Scientist: The target is a flavodoxin-like domain-containing protein from Actinomycetes.

Target sequence: MRAHVVYESMFGNSRAVAHAVAEGLRAALPDADVTVVNVLEVADDLRTDVLVVGGPTHAFSMSRPETRASRPTHLTTDEARRAAESQPGADAGRGVREWLEQLTAVPAPVAATFDTRVNRPVPKRAASGMARRLRSAGCRLVAPPQGFFVHGMHGPLADGELDRATAWGGLVARAALEG

Starting binder sequence: RRRRRRRRRDDDDDEDEDEAIMLAFYKAFAAVAAVLKKIMKLLKKGDDDEVREIAKRMKKFVEEVFELMYN

Computed backbone of the complex, before any changes:
Amino acid sequence: MRAHVVYESMFGNSRAVAHAVAEGLRAALPDADVTVVNVLEVADDLRTDVLVVGGPTHAFSMSRPETRASRPTHLTTDEARRAAESQPGADAGRGVREWLEQLTAVPAPVAATFDTRVNRPVPKRAASGMARRLRSAGCRLVAPPQGFFVHGMHGPLADGELDRATAWGGLVARAALEG
Amino acid sequence: RRRRRRRRRDDDDDEDEDEAIMLAFYKAFAAVAAVLKKIMKLLKKGDDDEVREIAKRMKKFVEEVFELMYN
Repeated sequence: MRAHVVYESMFGNSRAVAHAVAEGLRAALPDADVTVVNVLEVADDLRTDVLVVGGPTHAFSMSRPETRASRPTHLTTDEARRAAESQPGADAGRGVREWLEQLTAVPAPVAATFDTRVNRPVPKRAASGMARRLRSAGCRLVAPPQGFFVHGMHGPLADGELDRATAWGGLVARAALEG
Repeated sequence: RRRRRRRRRDDDDDEDEDEAIMLAFYKAFAAVAAVLKKIMKLLKKGDDDEVREIAKRMKKFVEEVFELMYN
């Protein structure tokens, strides 16, 4: 069994969630090969058994070229600059939106989605759009779209969110085995 | 507001329009941020303190909007 966690990250928060989710998948699927991969490096024709896709929330949706390209305008502190440098190429490359839009075959029989977002009432979030596109590609969504809270644009993740992400990874693994 | 129950496909159309509106707001605030940066650079030593303070408050508000929209 193979599992992939495909992530997009501007400042490292979604990357940290992706790795925590993968730890939950590994704990629940001890014989599975679990790969965490940046959307900039994932194969266009990925085929796997369990797919998790995650990324930042930009303007209450998945990132777009315009919002990615604006990352340099948000580098207001040394911490923000270092965080952005840990995610090279994210502002100029493709995001999860473009990767999902180019899919021509079913990438996995089962999938789940997450985003990072502020803990405020918001109209929409990126994980819902990811889930809709994966469903249209032929995946069964095994969990509702999941949000993980950040304290602000550059983070950090709110206390306990990495533990929640690992627990959620276990939930996704168990739901994938039940189908 | 009286609403008939809509089909699933109509919800997808509304979501695309909402995304376009939100992107337009993002781009408008980005343009305002760029103008404010230029204004702050032009407000040199000796400029009116009240104008400088207004510009600082506007800059802070725009930053707070981005904290909501860029996560």

Colleague: All the structures and changes in binding here are computed, not measured.

Scientist: The first trial changes the binder in three places: E to R at position 19, F to I at position 66 and L to G at position 68. How does it compare with the starting design, our reference?

Colleague: It ranks far worse, and the variant cannot be placed reliably on the target. In the reference, E19 on the binder's second helix forms salt bridges with target R64 and R97 and a hydrogen bond with S61. On the third helix, F66 rests against target H74 and L68 against R120. Reversing a charge and trimming hydrophobic side chains could each do harm, and this trial cannot separate them.

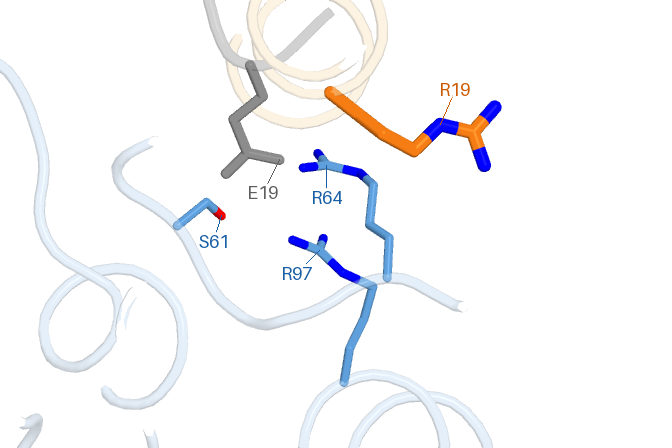
E to R at binder position 19 near target S61, R64 and R97, with the old side chain in gray, the new one in orange and target residues in blue, as in all the close-ups. Each close-up shows one of several predicted models, with close polar atoms joined by dashes; a bond that most other predictions lack is treated as absent in the text.

Scientist: What about E to R at position 19 with F to R at position 66?

Colleague: That pair is predicted to diminish binding sharply, again without a dependable pose. Binder L68 is intact, so the other positions are enough to cause trouble. R19 would bring positive charge to the target's arginines, while R66 gives up the aromatic ring beside target H74. Either could be responsible.

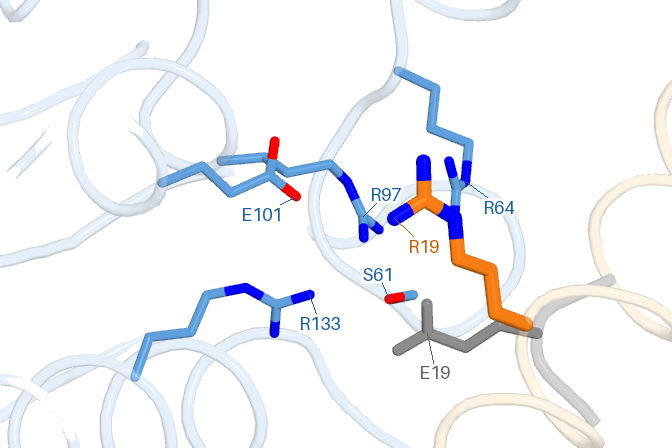
E to R at binder position 19, laid onto the earlier design's pose, with target S61, R64, R97, E101 and R133.

Scientist: And Y to R at position 26, together with L to E at position 68?

Colleague: It underperforms badly in silico, and its placement is uncertain. Y26, on the binder's second helix, lies against target T67 and S70 and hydrogen-bonds to S70 and H74. Arginine cannot reproduce that flat ring with a hydroxyl at its tip. Glutamate at 68 might seem a natural partner for target R120, but any attraction fails to rescue this pair.

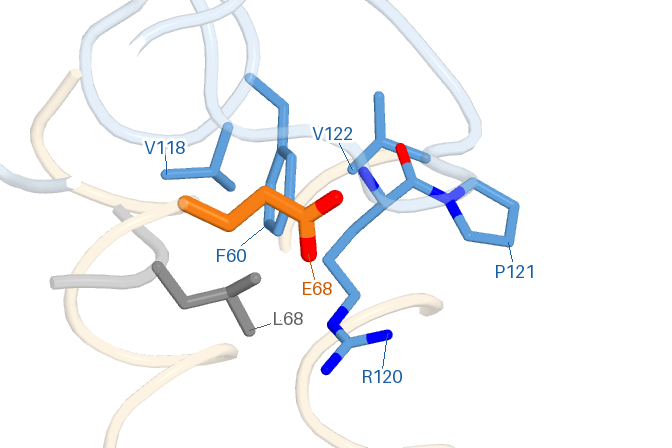
L to E at binder position 68, with target F60, V118, R120, P121 and V122.

Scientist: What does L to G at position 68 do alone?

Colleague: The predicted effect is strongly negative, with no trustworthy binding arrangement. Here one mutation is enough. Glycine removes the side chain that leans on target R120 and also tends to loosen helices, so the cause may be lost packing, a less stable end to the binder's third helix, or both.

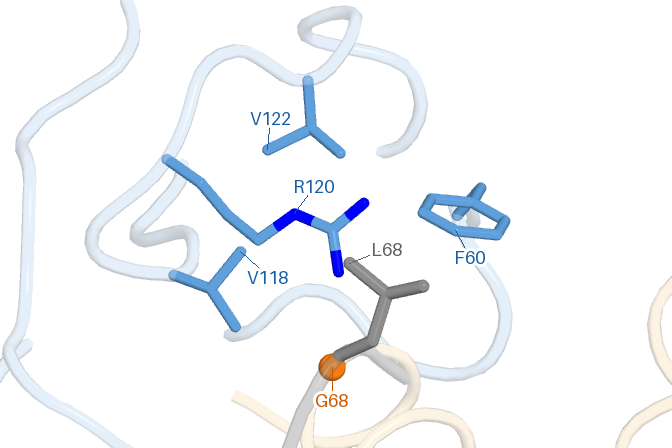
L to G at binder position 68, with target F60, V118, R120 and V122.

Scientist: And E to K at position 19 by itself?

Colleague: It ranks far worse too, and no convincing pose emerges. Lysine, like arginine, puts a positive charge where glutamate paired with target R64 and R97. Lost salt bridges and added repulsion would fit every variant so far at this position. The starting design remains the reference.

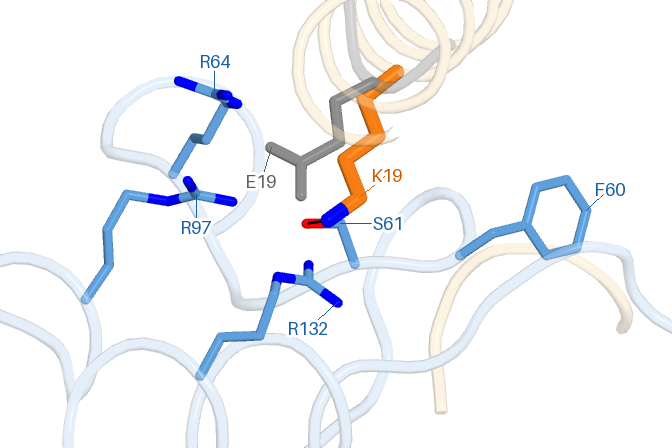
E to K at binder position 19, with target F60, S61, R64, R97 and R132.

Scientist: How does A to V at position 30, in the second helix, fare?

Colleague: It is predicted to boost binding and becomes the reference. Alanine makes no lasting contact, whereas valine just reaches S70 and T73 on a target helix. The extra nonpolar bulk may fill a little space there, though such light contact is only a partial explanation. The gain comes despite the loss of a salt bridge between binder D18 and target K124.

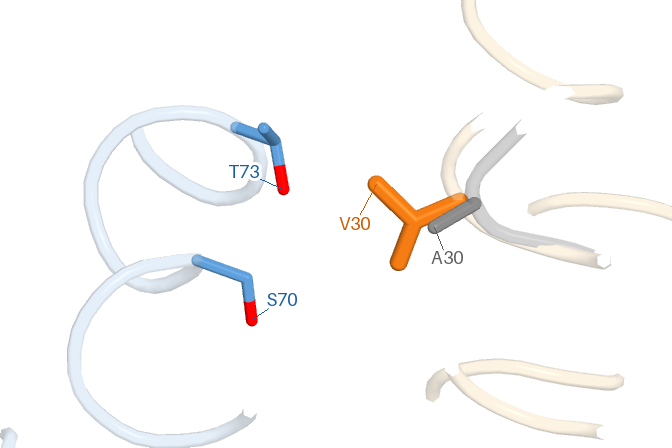
A to V at binder position 30, with target S70 and T73.

Scientist: Next is A to G at position 28 with F to L at position 66.

Colleague: The pair ranks about level with the reference and is not kept. Neither residue at 28, in the second helix, engages the target. L66 only grazes target H74 and M153, where phenylalanine sat firmly against H74, and the salt bridge from binder D18 to target K124 returns. The ring at 66 seems dispensable in this setting, although effects could be cancelling.

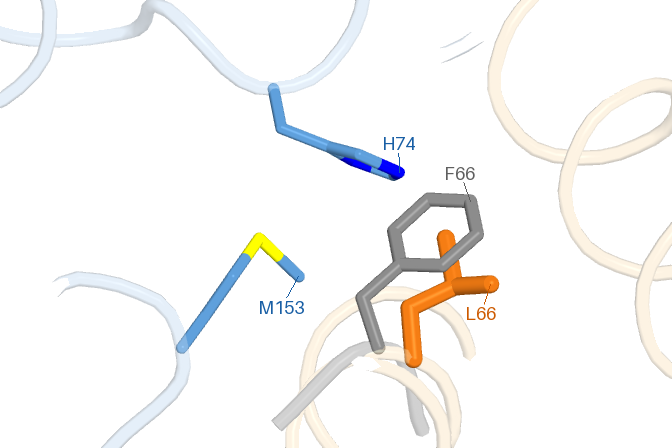
F to L at binder position 66, with target H74 and M153.

Scientist: What about K to R at position 37, farther along the second helix?

Colleague: The predicted effect is neutral, so lysine stays. K37 has no persistent partner, while arginine reaches the backbone of target T73 with a hydrogen bond. An exposed bond like this may gain little over bonding to water.

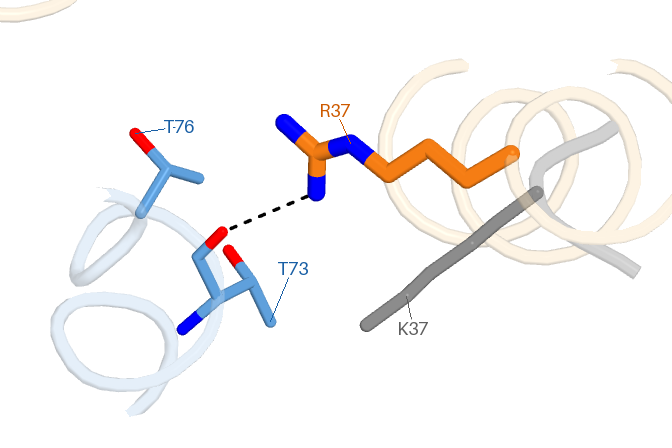
K to R at binder position 37, with target T73 and T76.

Scientist: Suppose we combine L to H at position 23 and K to M at position 27.

Colleague: That outperforms the reference in silico, and both mutations carry forward. These residues sit a turn apart on the second helix and keep their partners: 23 lies against target R64 and E66, and 27 against E66. Histidine may suit that charged surface better than leucine, while methionine offers lysine's reach without its charge. Binder V30 also settles against target S70, and binder F66 against target T73. The fit looks closer, but neither mutation can be credited individually.

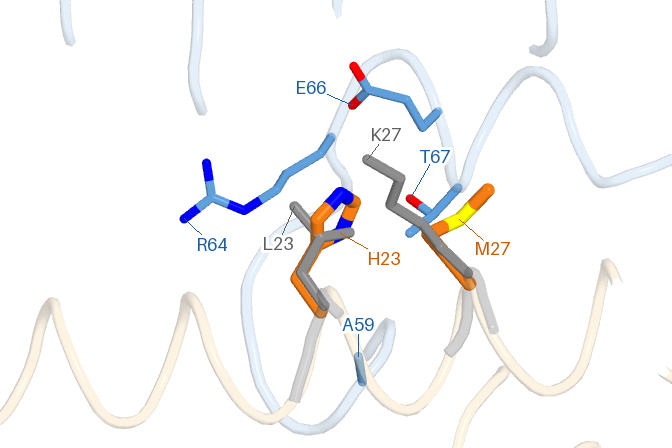
L to H at binder position 23 and K to M at position 27, with target A59, R64, E66 and T67.

Scientist: On that design, what happens with R to K at position 2 and K to R at position 37?

Colleague: The ranking hardly moves, and neither is adopted. Position 2, in the first helix, has no stable contact with either side chain. R37 now merely brushes target T73. Both swaps preserve charge and alter little at the interface.

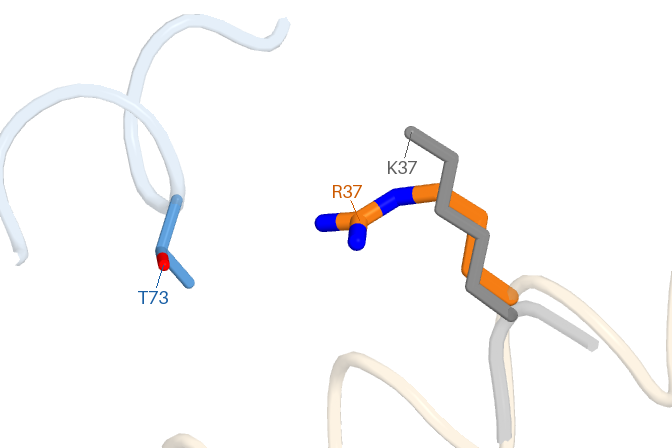
K to R at binder position 37, with target T73.

Scientist: And N to H at position 71, the binder's C-terminus?

Colleague: It is predicted to diminish binding, so asparagine stays. N71 hydrogen-bonds through its backbone to target T116 and to the backbone of T57, and nestles against R117, V118 and V150. Histidine preserves those bonds and the contact with R117 and V118, but lies against T57 and no longer V150. The larger ring probably fits this site less well than the compact amide.

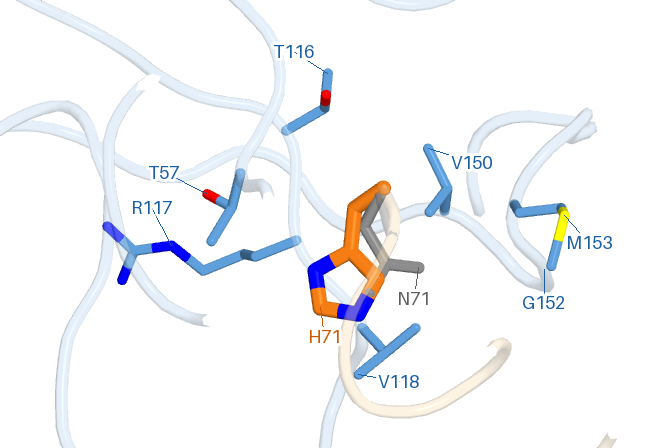
N to H at binder position 71, with target T57, T116, R117, V118, V150, G152 and M153.

Scientist: How about D to E at position 12, in the second helix?

Colleague: It performs much like the reference in silico and is left out. D12 only skims target R132, and the longer glutamate finds no regular partner. Binder Y26 gains packing against target H74, without an evident benefit. The length of this acid seems to matter little.

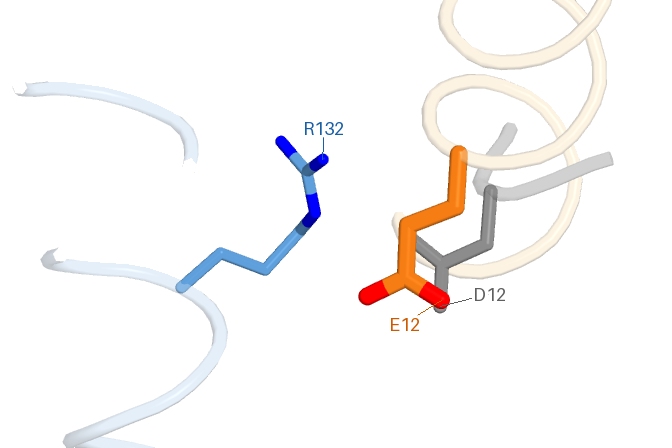
D to E at binder position 12, with target R132.

Scientist: What comes of A to K at position 33, on the same helix?

Colleague: It ranks worse, and alanine is retained. A33 lightly touches target T73, whereas lysine presses against it and hydrogen-bonds to T73 and H74. Binder D16 also gains a salt bridge with target R132. However, binder V30 loses its packing with target S70, F66 with T73, and L68 with V122. The long side chain may nudge the binder out of its close fit, costing more than the new polar contacts return.

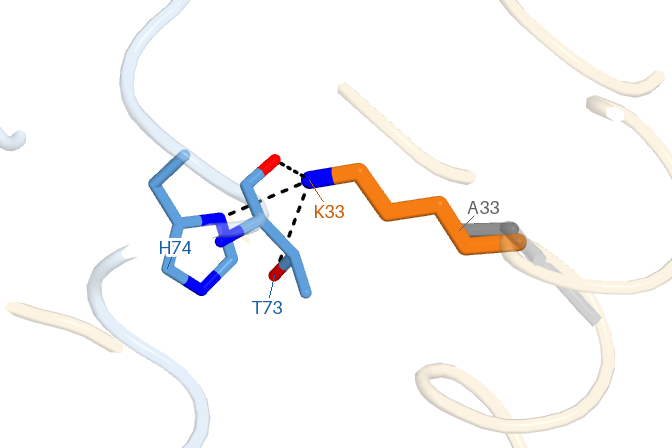
A to K at binder position 33, with target T73 and H74.

Scientist: Now take H to W at position 23, M to Y at position 27 and L to I at position 68.

Colleague: The predicted effect is heavily negative, leaving no credible pose, and the reference stands. Large aromatics might crowd target R64 and E66, where histidine and methionine fit. Isoleucine branches nearer the backbone than leucine and might disturb the packing of binder L68 against target F60, R120 and V122. Which mutation matters most is unresolved.

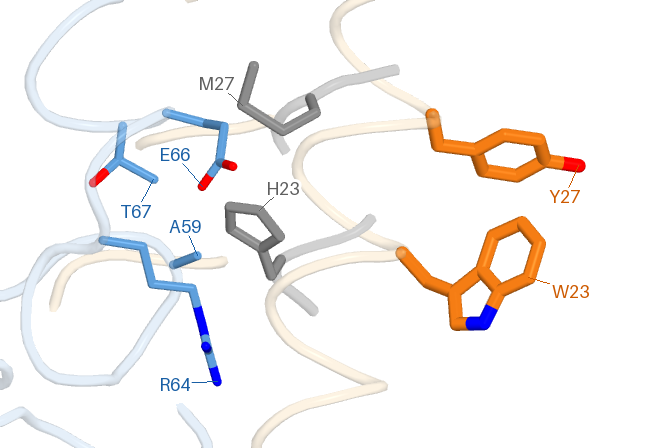
H to W at binder position 23 and M to Y at position 27, laid onto the earlier design's pose, with target A59, R64, E66 and T67.

Scientist: And V to S at position 30?

Colleague: Serine underperforms in silico, so valine stays. The contact with target S70 disappears, as do those of binder F66 with target T73 and binder L68 with target V122. Since alanine also ranks below valine, nonpolar bulk here seems to help seat the binder.

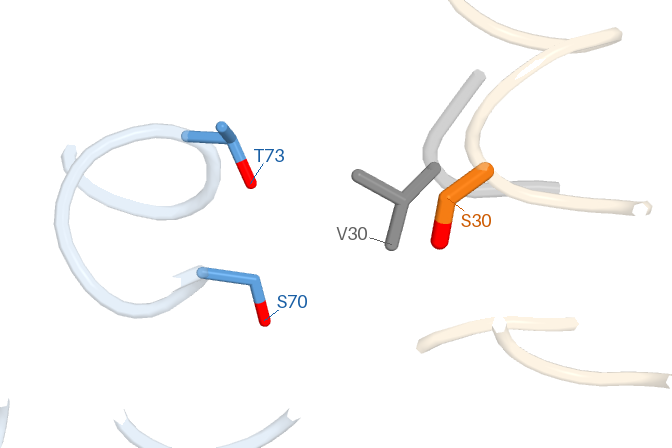
V to S at binder position 30, with target S70 and T73.

Scientist: What about D to N at position 18, A to E at position 20 and M to D at position 22, all in the second helix?

Colleague: Together they are predicted to boost binding, and all are kept. Position 18 trades a faint contact with target K124 for one with R125. E20 forms a salt bridge with target R64, where alanine had no partner. D22 gives up methionine's contact with target A59 but stays against F60 and pairs with R125. Binder Y26 also gains packing against target H74. Matching acids to arginines is a plausible reason, though no mutation is tested alone.

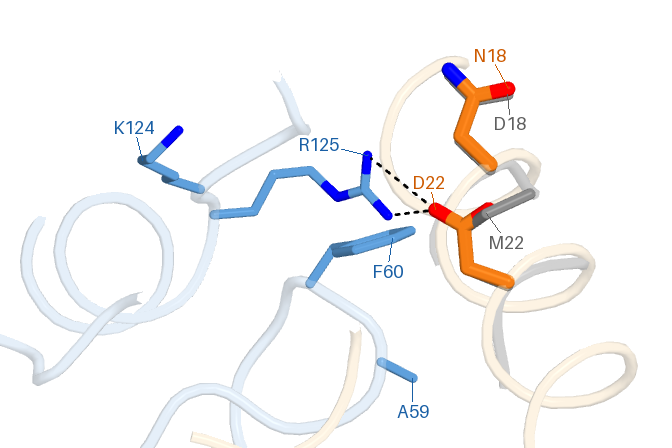
M to D at binder position 22 and D to N at position 18, with target A59, F60, K124 and R125.

Scientist: Which design is best overall?

Colleague: That one, which ranks far better than the start and has a confidently predicted interface. It carries N18, E20, D22, H23, M27 and V30.

Final binder sequence: RRRRRRRRRDDDDDEDENEEIDHAFYMAFVAVAAVLKKIMKLLKKGDDDEVREIAKRMKKFVEEVFELMYN

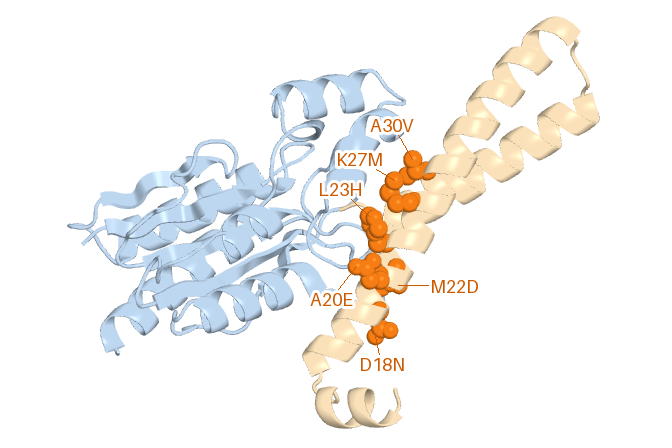
The whole final complex, with the target in pale blue, the binder in pale orange and side chains that differ from the start as orange spheres.

Scientist: So what does this target want from a binder?

Colleague: The predictions favor acids on the second helix facing the target's arginines: above all E19 for R64 and R97, with E20 for R64, D22 for R125, and D12 and E15 for R132. Farther along, they favor medium-sized H23 and M27 beside target E66, the ring and hydroxyl of Y26 by target S70 and H74, nonpolar V30 and a small residue at 33. Evidence for 20, 22, 23, 26 and 27 comes only from combined mutations.

At the C-terminal end, they favor leucine at 68 against target F60 and R120, and compact asparagine at 71. Binder E67, M69 and Y70 are never varied, but E67 and M69 hydrogen-bond to the target's backbone, and Y70 sits among target M10, F11, H58, T67, H74 and M153.

The predictions argue against positive charge at 19, glycine at 68, serine at 30, lysine at 33 and histidine at 71, and suggest caution with large aromatics at 23 and 27. Extra hydrogen bonds at the edge of the interface bring no predicted gain here, especially when existing packing is lost.